# Designing a nanobody against the toxin RelE

The target was the bacterial addiction module toxin RelE.

Target sequence: MAKALTVDPAVLRRLRESPKPEKIECLLALCELIEGFGRPHIHSGLGIRKLGNRLFECRAGLALRFVFLDRPDDLFVSFLGNHDEIKALLRSRKYR

Starting nanobody (VHH), numbered sequentially along the chain: QVQLVETGGGLVQAGGSLRLSCAASGNTFNLLFMGWFRQAPGKQRELVAAILGDGEQLYADSVKGRFTISRDNTKGSVYLQMNSLKPEDTAVYYCAALQTRGGYQLETYWGRGTQVTVSS

In silico complex, binder last:
Amino acid sequence: MAKALTVDPAVLRRLRESPKPEKIECLLALCELIEGFGRPHIHSGLGIRKLGNRLFECRAGLALRFVFLDRPDDLFVSFLGNHDEIKALLRSRKYR
Amino acid sequence: QVQLVETGGGLVQAGGSLRLSCAASGNTFNLLFMGWFRQAPGKQRELVAAILGDGEQLYADSVKGRFTISRDNTKGSVYLQMNSLKPEDTAVYYCAALQTRGGYQLETYWGRGTQVTVSS
């Protein structure tokens, strides 16, 4: 009974613009997230961390992370970025 | 709905070759990637090779130069040519596809897997 995974088109654009090694890690992370968020033992492989109310991140390799919202009907992947970009995102009014 | 069926696995001596095939049935519209993962006993699943929707090919470092991924667009099939096989390549190989529905919902599909065993 895993939730549907949905994605902001900007996330897909950022993934497409990433270098090949980072694309590999992003694709792996997305596949694992779709399978794993409802199955706790797979959670630990993704490095899921809570960032706020219903707001989480997971790792996509060493450089990038996905940010996602746990909404009633889906998991919504809203952002893909590095550490500094996520810090800036979390300071914005959208996530305050 | 998409079904993926792998063929071509087996037992081969080190230095040998195998060719894996993945047949897809159903609609593969809006494909983000199609490719191959593998999992050896006691290890995490890893990406081996993938073809993205735009045709870009990705390979894990451990297989670069030895494995070649290709796609037959008329059949929707994906192939993995595995040359210079090593015992370390022993694993169950899974075909996988990731696509979008409606431009935003992600769907994954997995095959049942095919065993590849490389003897020394």

All structures and binding effects described here were computed rather than measured.

1. The substitutions p.Glu56Leu/p.Thr100Ser in the binder were expected to lower affinity for the target sharply. In CDR2, Glu56 had formed a salt bridge with target Lys23 and rested against Lys20, and leucine kept only the Lys20 contact. In CDR3, serine gave up threonine's faint touch on target Leu12. The lost charge was a plausible cause, though the two effects were not separated. The starting design remained the parent, the best design so far.

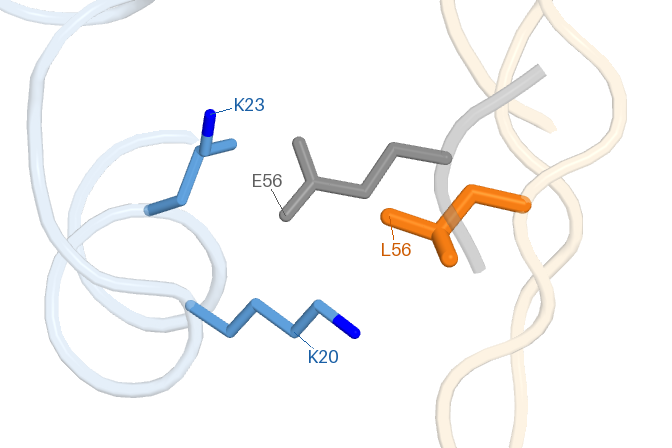
Binder p.Glu56Leu beside target Lys20 and Lys23, with the old side chain gray, the new one orange and target residues blue. The close-ups each come from a single predicted structure, whose polar contacts are dashed; the discussion ignores those that don't recur across predictions.

2. Our calculations indicated that p.Leu32Phe/p.Leu52Phe favored complex formation. Both leucines had only grazed the target. Now Phe32 in CDR1 lay against target Leu12, Leu15 and Arg16, while Phe52 in CDR2 met Leu15, Arg16, Lys23 and Leu27. Binder Asp54 and Glu56 also gained salt bridges to target Arg16. The larger rings probably filled space over this helical surface that leucine had left open. The double variant became the parent.

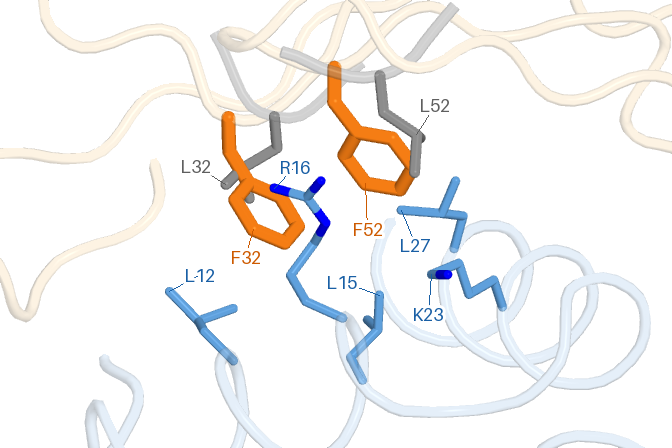
Binder p.Leu32Phe/p.Leu52Phe with target Leu12, Leu15, Arg16, Lys23 and Leu27.

3. Against the target, the p.Leu58Val variant was predicted to perform better than the parent. This CDR2 position kept its contacts with target Lys20, Lys23 and Ile24. The gains came elsewhere, as binder Phe32 and Leu47 reached target Leu27 and binder Glu56 settled against target Lys20. The shorter side chain may have let its neighbors sit closer. Val58 was carried forward.

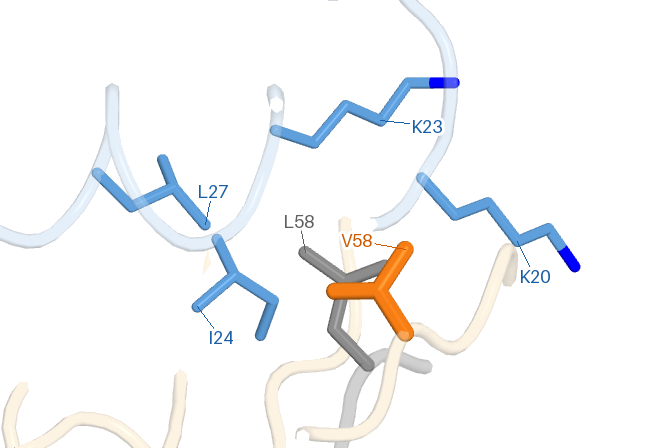
Binder p.Leu58Val with target Lys20, Lys23, Ile24 and Leu27.

4. Were p.Phe52Tyr adopted, the target would be held far more weakly, according to the prediction. Phe52 had nestled among target Leu15, Arg16, Lys23 and Leu27, but the tyrosine variant could not be placed reliably, so there were no new contacts to compare. Perhaps the site offered the added hydroxyl neither room nor a hydrogen-bond partner. The parent was kept.

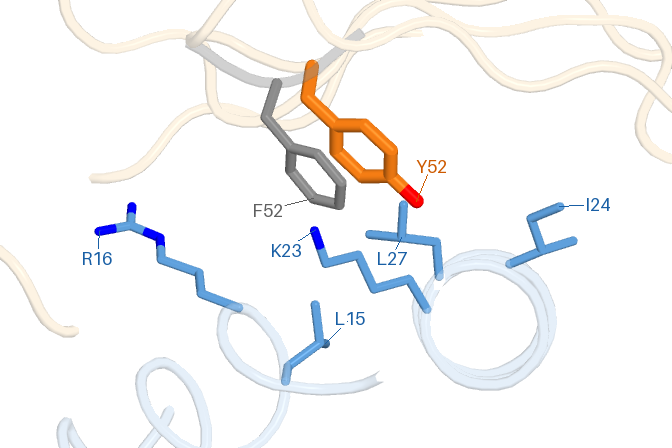
Binder p.Phe52Tyr with target Leu15, Arg16, Lys23, Ile24 and Leu27.

5. The substitution p.Thr108Tyr was expected to leave affinity about intact. In CDR3, threonine had touched target Ile34, while tyrosine also reached Cys31 and hydrogen-bonded to Glu35. However, binder Trp110 lost its own hydrogen bond to that glutamate, and binder Gln105 left target Thr6. The gains and losses seemed to cancel, and Thr108 stayed.

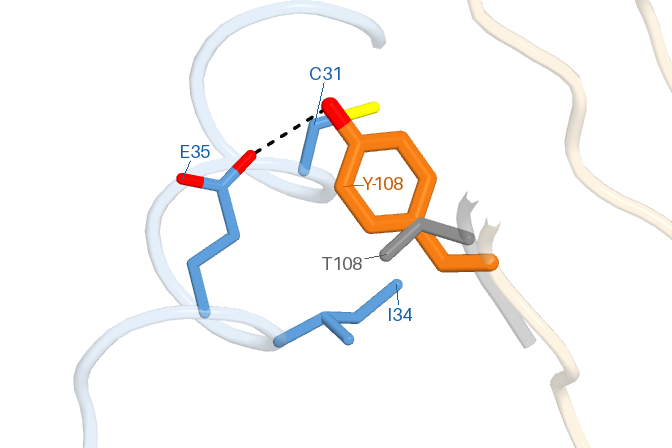
Binder p.Thr108Tyr with target Cys31, Ile34 and Glu35.

6. Our calculations indicated that p.Glu56Asn strongly disfavored complex formation. Glutamate had formed salt bridges with target Arg16 and Lys23 and leaned on Lys20, whereas the shorter, neutral asparagine found no lasting partner. The neighboring bridge from binder Asp54 to target Arg16 also disappeared. This lone substitution suggested that the basic patch needed a negative charge within reach, in keeping with the first trial. Glu56 was retained.

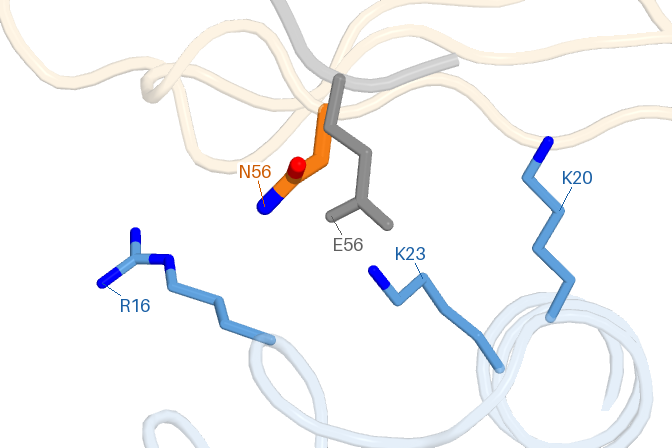
Binder p.Glu56Asn with target Arg16, Lys20 and Lys23.

7. The p.Phe32Leu/p.Tyr59Phe variant was predicted to perform far worse than the parent. Phe32 had covered target Leu12, Leu15, Arg16 and Leu27, but leucine merely brushed Leu27. In CDR2, position 59 lost a marginal contact with target Ile24. The binder also shifted on the target, and its framework residues Phe37 and Leu47 came off target Leu28 and Ile24, respectively. Losing the ring at 32 was the likelier cause, though this was not isolated. Neither substitution was kept.

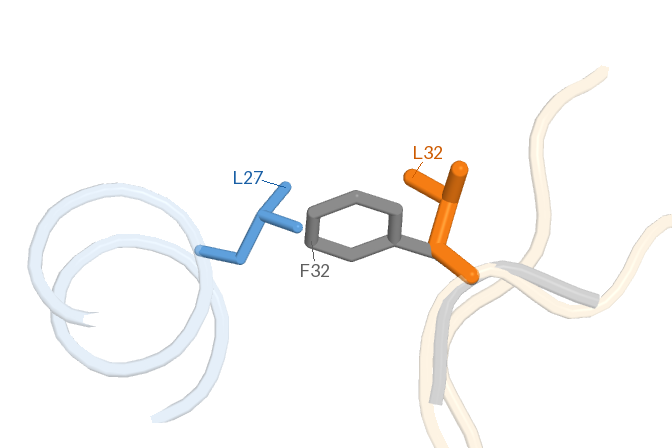
Binder p.Phe32Leu near target Leu27, with the old binder laid onto the new pose.

8. With p.Gln105Leu adopted, the modelled target would be held about equally tightly. The CDR3 glutamine had rested on target Thr6, while leucine only skimmed Ala4, Leu5 and Thr6. A more hydrophobic side chain apparently had little to gain on this side of the target's strand, and the parent stood.

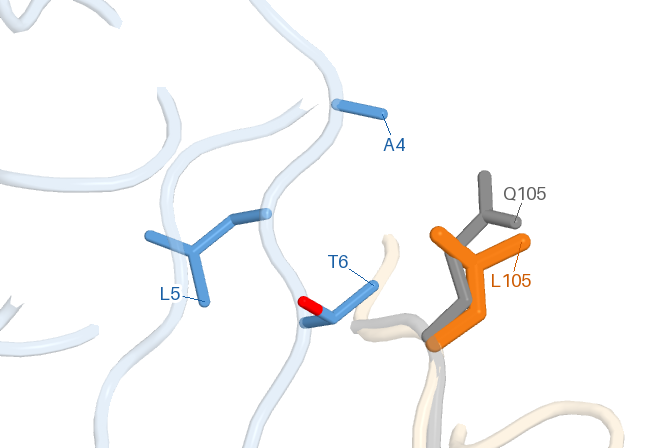
Binder p.Gln105Leu with target Ala4, Leu5 and Thr6.

9. Together, p.Thr28Leu/p.Thr100Ile in the binder were expected to raise affinity. Position 28 in CDR1 made no stable contact before or after. Ile100 pressed against target Leu12, which threonine had scarcely reached, and binder Tyr104 gained packing against target Val7 and Pro9. A larger nonpolar side chain beside Leu12 offered a reasonable explanation, although a contribution from position 28 could not be excluded. Both substitutions entered the parent.

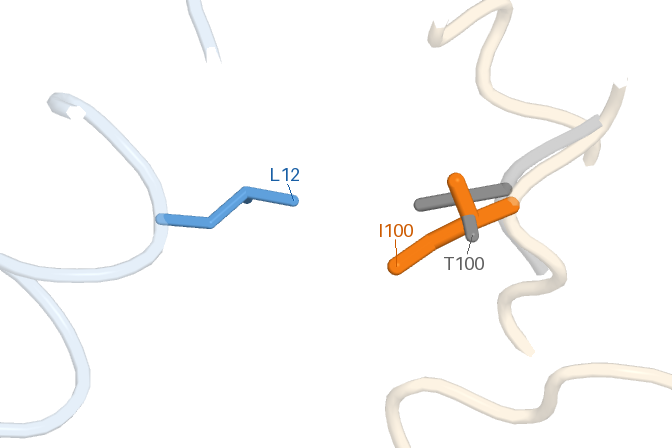
Binder p.Thr100Ile with target Leu12.

10. Our calculations indicated that p.Gln57Arg/p.Arg101Leu was roughly neutral toward complex formation. Position 57 in CDR2 just grazed target Lys20 with either side chain, and position 101 in CDR3 had no consistent partner. Both seemed too peripheral for the changes in charge to matter, and neither substitution was carried forward.

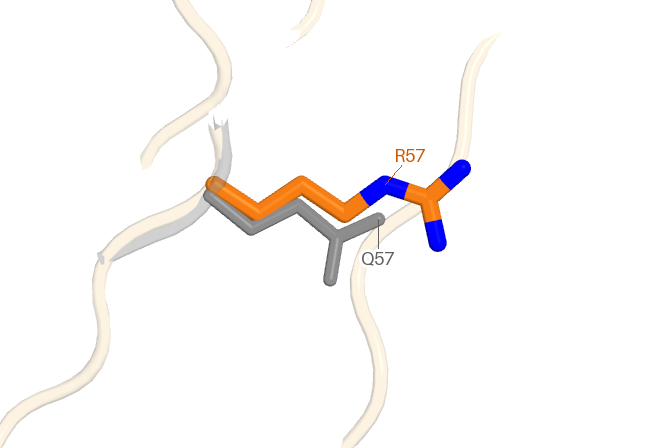
Binder p.Gln57Arg, with no target residue close enough to be drawn.

11. Against the target, the p.Leu98Val variant was predicted to perform on par with the parent. This CDR3 leucine had only light contact with target Leu30 and Ile34, and valine had similarly light contact with Cys31. Binder Gln105 slipped off target Thr6 at no evident cost. There was probably little packing to lose by trimming position 98. The parent was unchanged.

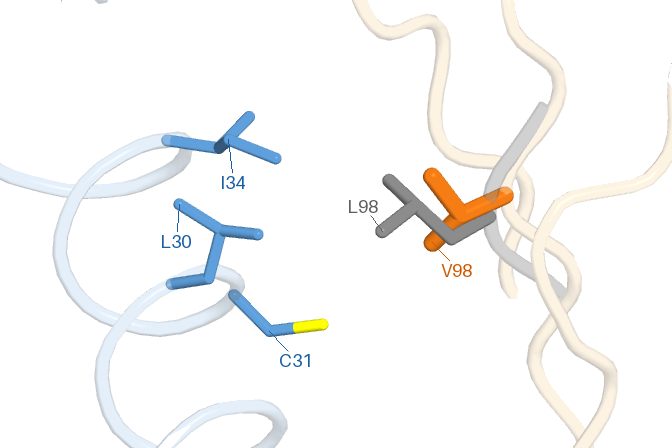
Binder p.Leu98Val with target Leu30, Cys31 and Ile34.

12. Were p.Gln57Arg adopted alone, the target would be expected to be held about as tightly as before. Like glutamine, arginine hardly reached target Lys20, and no contacts changed elsewhere. This supported the view that position 57, unlike its neighbor Glu56, lay at the fringe of the interface. Gln57 stayed.

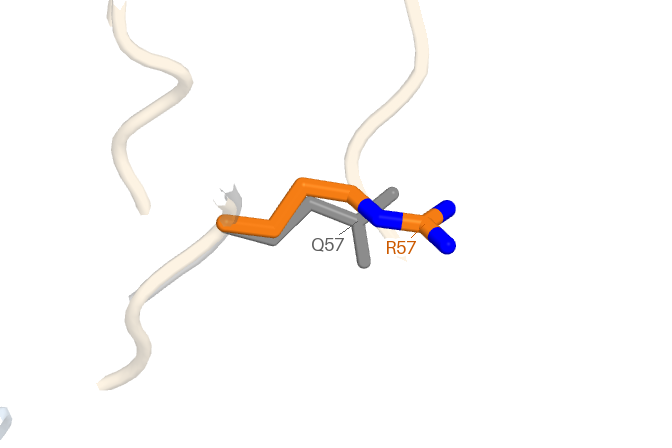
Binder p.Gln57Arg, with no target residue near enough to appear.

13. The substitution p.Ala50Gly was expected to lower affinity. Alanine in CDR2 had lightly touched target Leu27, and glycine lost that touch. Binder Phe32, Phe33 and Val58 also parted from target Leu27, Cys31 and Lys23, respectively, although binder Leu98 and Trp110 picked up Cys31. The methyl group may have supported the surrounding packing or limited backbone flexibility. Ala50 was retained.

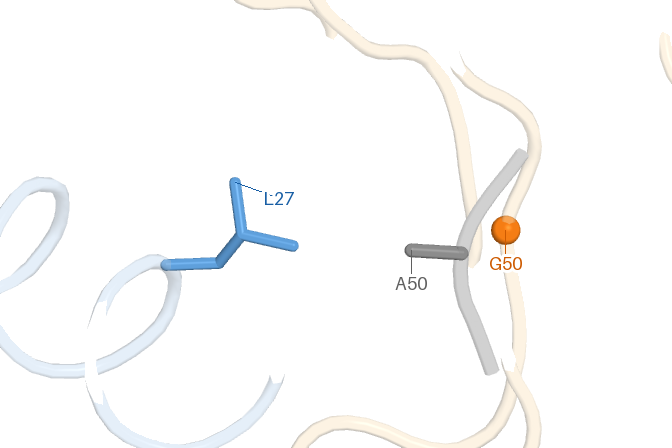
Binder p.Ala50Gly with target Leu27.

14. Our calculations indicated that p.Leu106Gly disfavored complex formation. The CDR3 leucine had tucked against target Leu5, Val7, Leu30 and Ile34, a hydrophobic patch spanning strand and helix. Glycine preserved the backbone hydrogen bond to Leu5 but none of the packing, and binder Thr108 lost target Ile34. A new salt bridge from binder Arg45 to target Glu32 apparently could not make up for the missing side chain. The parent was kept.

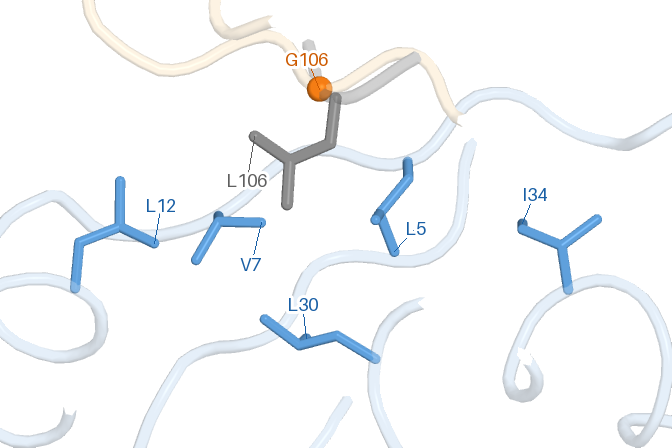
Binder p.Leu106Gly with target Leu5, Val7, Leu12, Leu30 and Ile34.

15. The p.Tyr104Phe/p.Leu106Phe variant was predicted to perform much worse than the parent. Both CDR3 positions kept their backbone hydrogen bonds to the target's strand, but position 104 lost its packing against target Val7. Phe106 traded packing on target Leu5 and Leu30 for Leu12, which binder Ile100 no longer reached. A ring at 106 may have fitted the patch poorly, though the missing hydroxyl at 104 could also have mattered. Both were dropped.

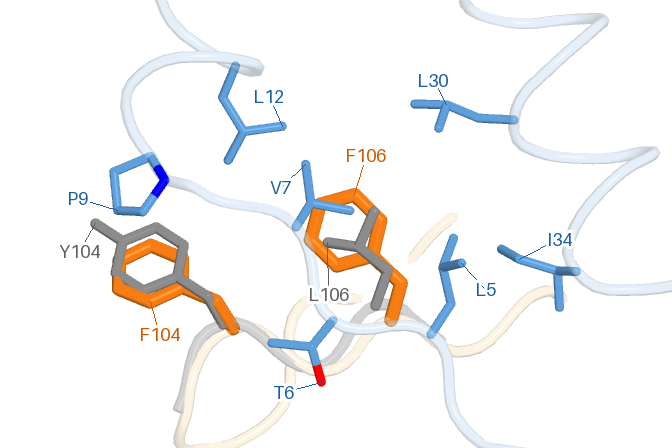
Binder p.Tyr104Phe/p.Leu106Phe with target Leu5, Val7, Pro9, Leu12, Leu30 and Ile34.

16. With p.Phe52Ile/p.Leu106Phe adopted, the modelled target would be held far more weakly. Ile52 kept only target Leu27, giving up Leu15, Arg16 and Lys23, and binder Asp54 and Glu56 both lost their bridges to Arg16. Phe106 again reached target Leu12, this time leaving Leu30 and Ile34. Two parts of the interface were disturbed, so either substitution could have been responsible. Neither was kept.

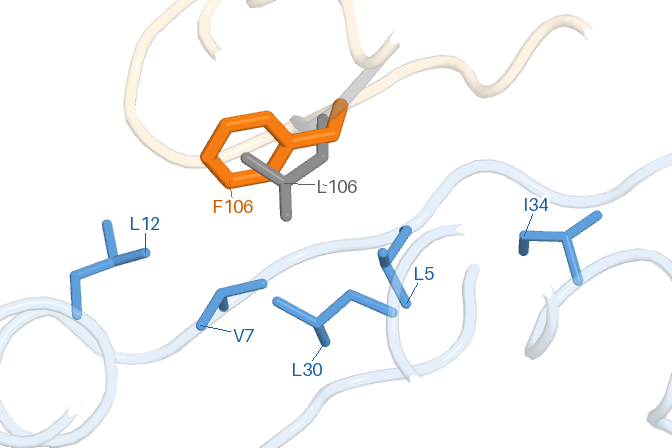
Binder p.Leu106Phe with target Leu5, Val7, Leu12, Leu30 and Ile34.

17. The pair p.Leu98Phe/p.Thr108Asn was expected to lower affinity greatly. Phe98 lay against target Leu30, Cys31 and Ile34 more fully than leucine had, and Asn108 preserved the Ile34 contact. Yet binder Leu47, Val58 and Tyr104 lost packing against target Leu27, Lys23 and Val7, respectively. The bulky ring might have propped the surfaces apart, but the local contacts did not explain the decline. The parent stood.

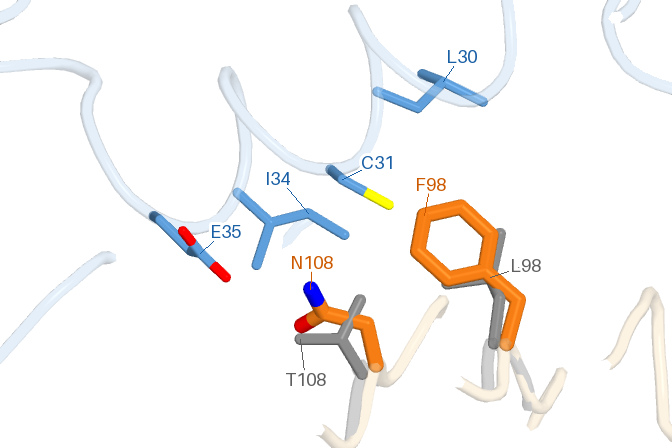
Binder p.Leu98Phe/p.Thr108Asn with target Leu30, Cys31, Ile34 and Glu35.

18. Our calculations indicated that p.Phe32Leu/p.Leu98His strongly disfavored complex formation. Leu32 held target Leu27 but lost Leu12, Leu15 and Arg16, and binder Phe52 also came away from Leu15. His98 set a polar ring against target Leu30 and Cys31. Reduced coverage at 32 and the cost of burying histidine could each have contributed. Neither substitution was retained.

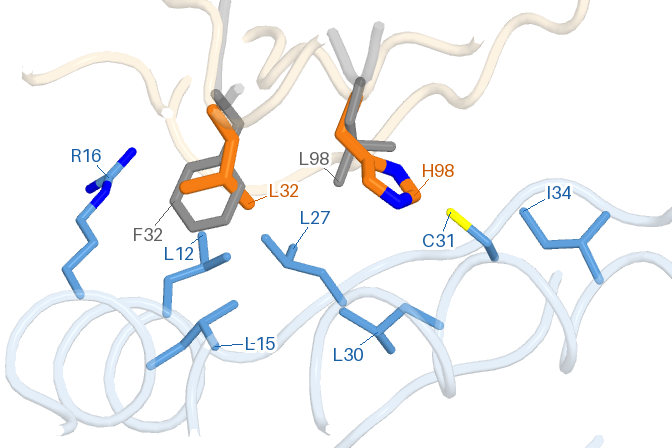
Binder p.Phe32Leu/p.Leu98His with target Leu12, Leu15, Arg16, Leu27, Leu30 and Cys31.

The best design overall came from trial 9 and carried p.Thr28Leu/p.Leu32Phe/p.Leu52Phe/p.Leu58Val/p.Thr100Ile. It was predicted to perform far better than the starting nanobody, and its interface was modelled with confidence.

Final sequence: QVQLVETGGGLVQAGGSLRLSCAASGNLFNLFFMGWFRQAPGKQRELVAAIFGDGEQVYADSVKGRFTISRDNTKGSVYLQMNSLKPEDTAVYYCAALQIRGGYQLETYWGRGTQVTVSS

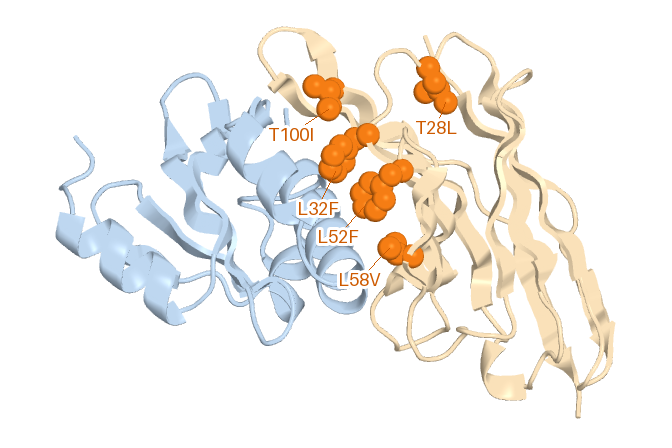
The whole final complex, with the target pale blue, the binder pale orange and side chains that differ from the start as orange spheres.

For this target, the predictions favored phenylalanines at binder positions 32 and 52, introduced together, over the helical surface around target Leu15, Arg16 and Leu27. Beside them, binder Asp54 and Glu56 paired with target Arg16, and Glu56 also with Lys23. They preferred a compact valine at binder position 58 and, alongside leucine at 28, isoleucine at 100. In CDR3, Tyr104 and Leu106 bonded backbone to backbone with the target's strand, with Leu106 also filling the adjacent hydrophobic patch. Binder Phe33, Phe37 and Leu47 added nonpolar packing, and binder Arg45 and Trp110 engaged target Glu35, though none of these was varied.

The predictions argued against neutralizing binder Glu56, adding a hydroxyl at 52, or placing glycine at 50 or 106. Leucine at 32, isoleucine at 52, phenylalanine at 106 and rings at 98 also fared poorly, but were introduced only in pairs. Changes at 57, 101 and 105 made little difference, as did valine at 98 and tyrosine at 108. Overall, the calculations favored close-fitting nonpolar side chains that left the neighboring packing and the salt bridges to target Arg16 and Lys23 in place.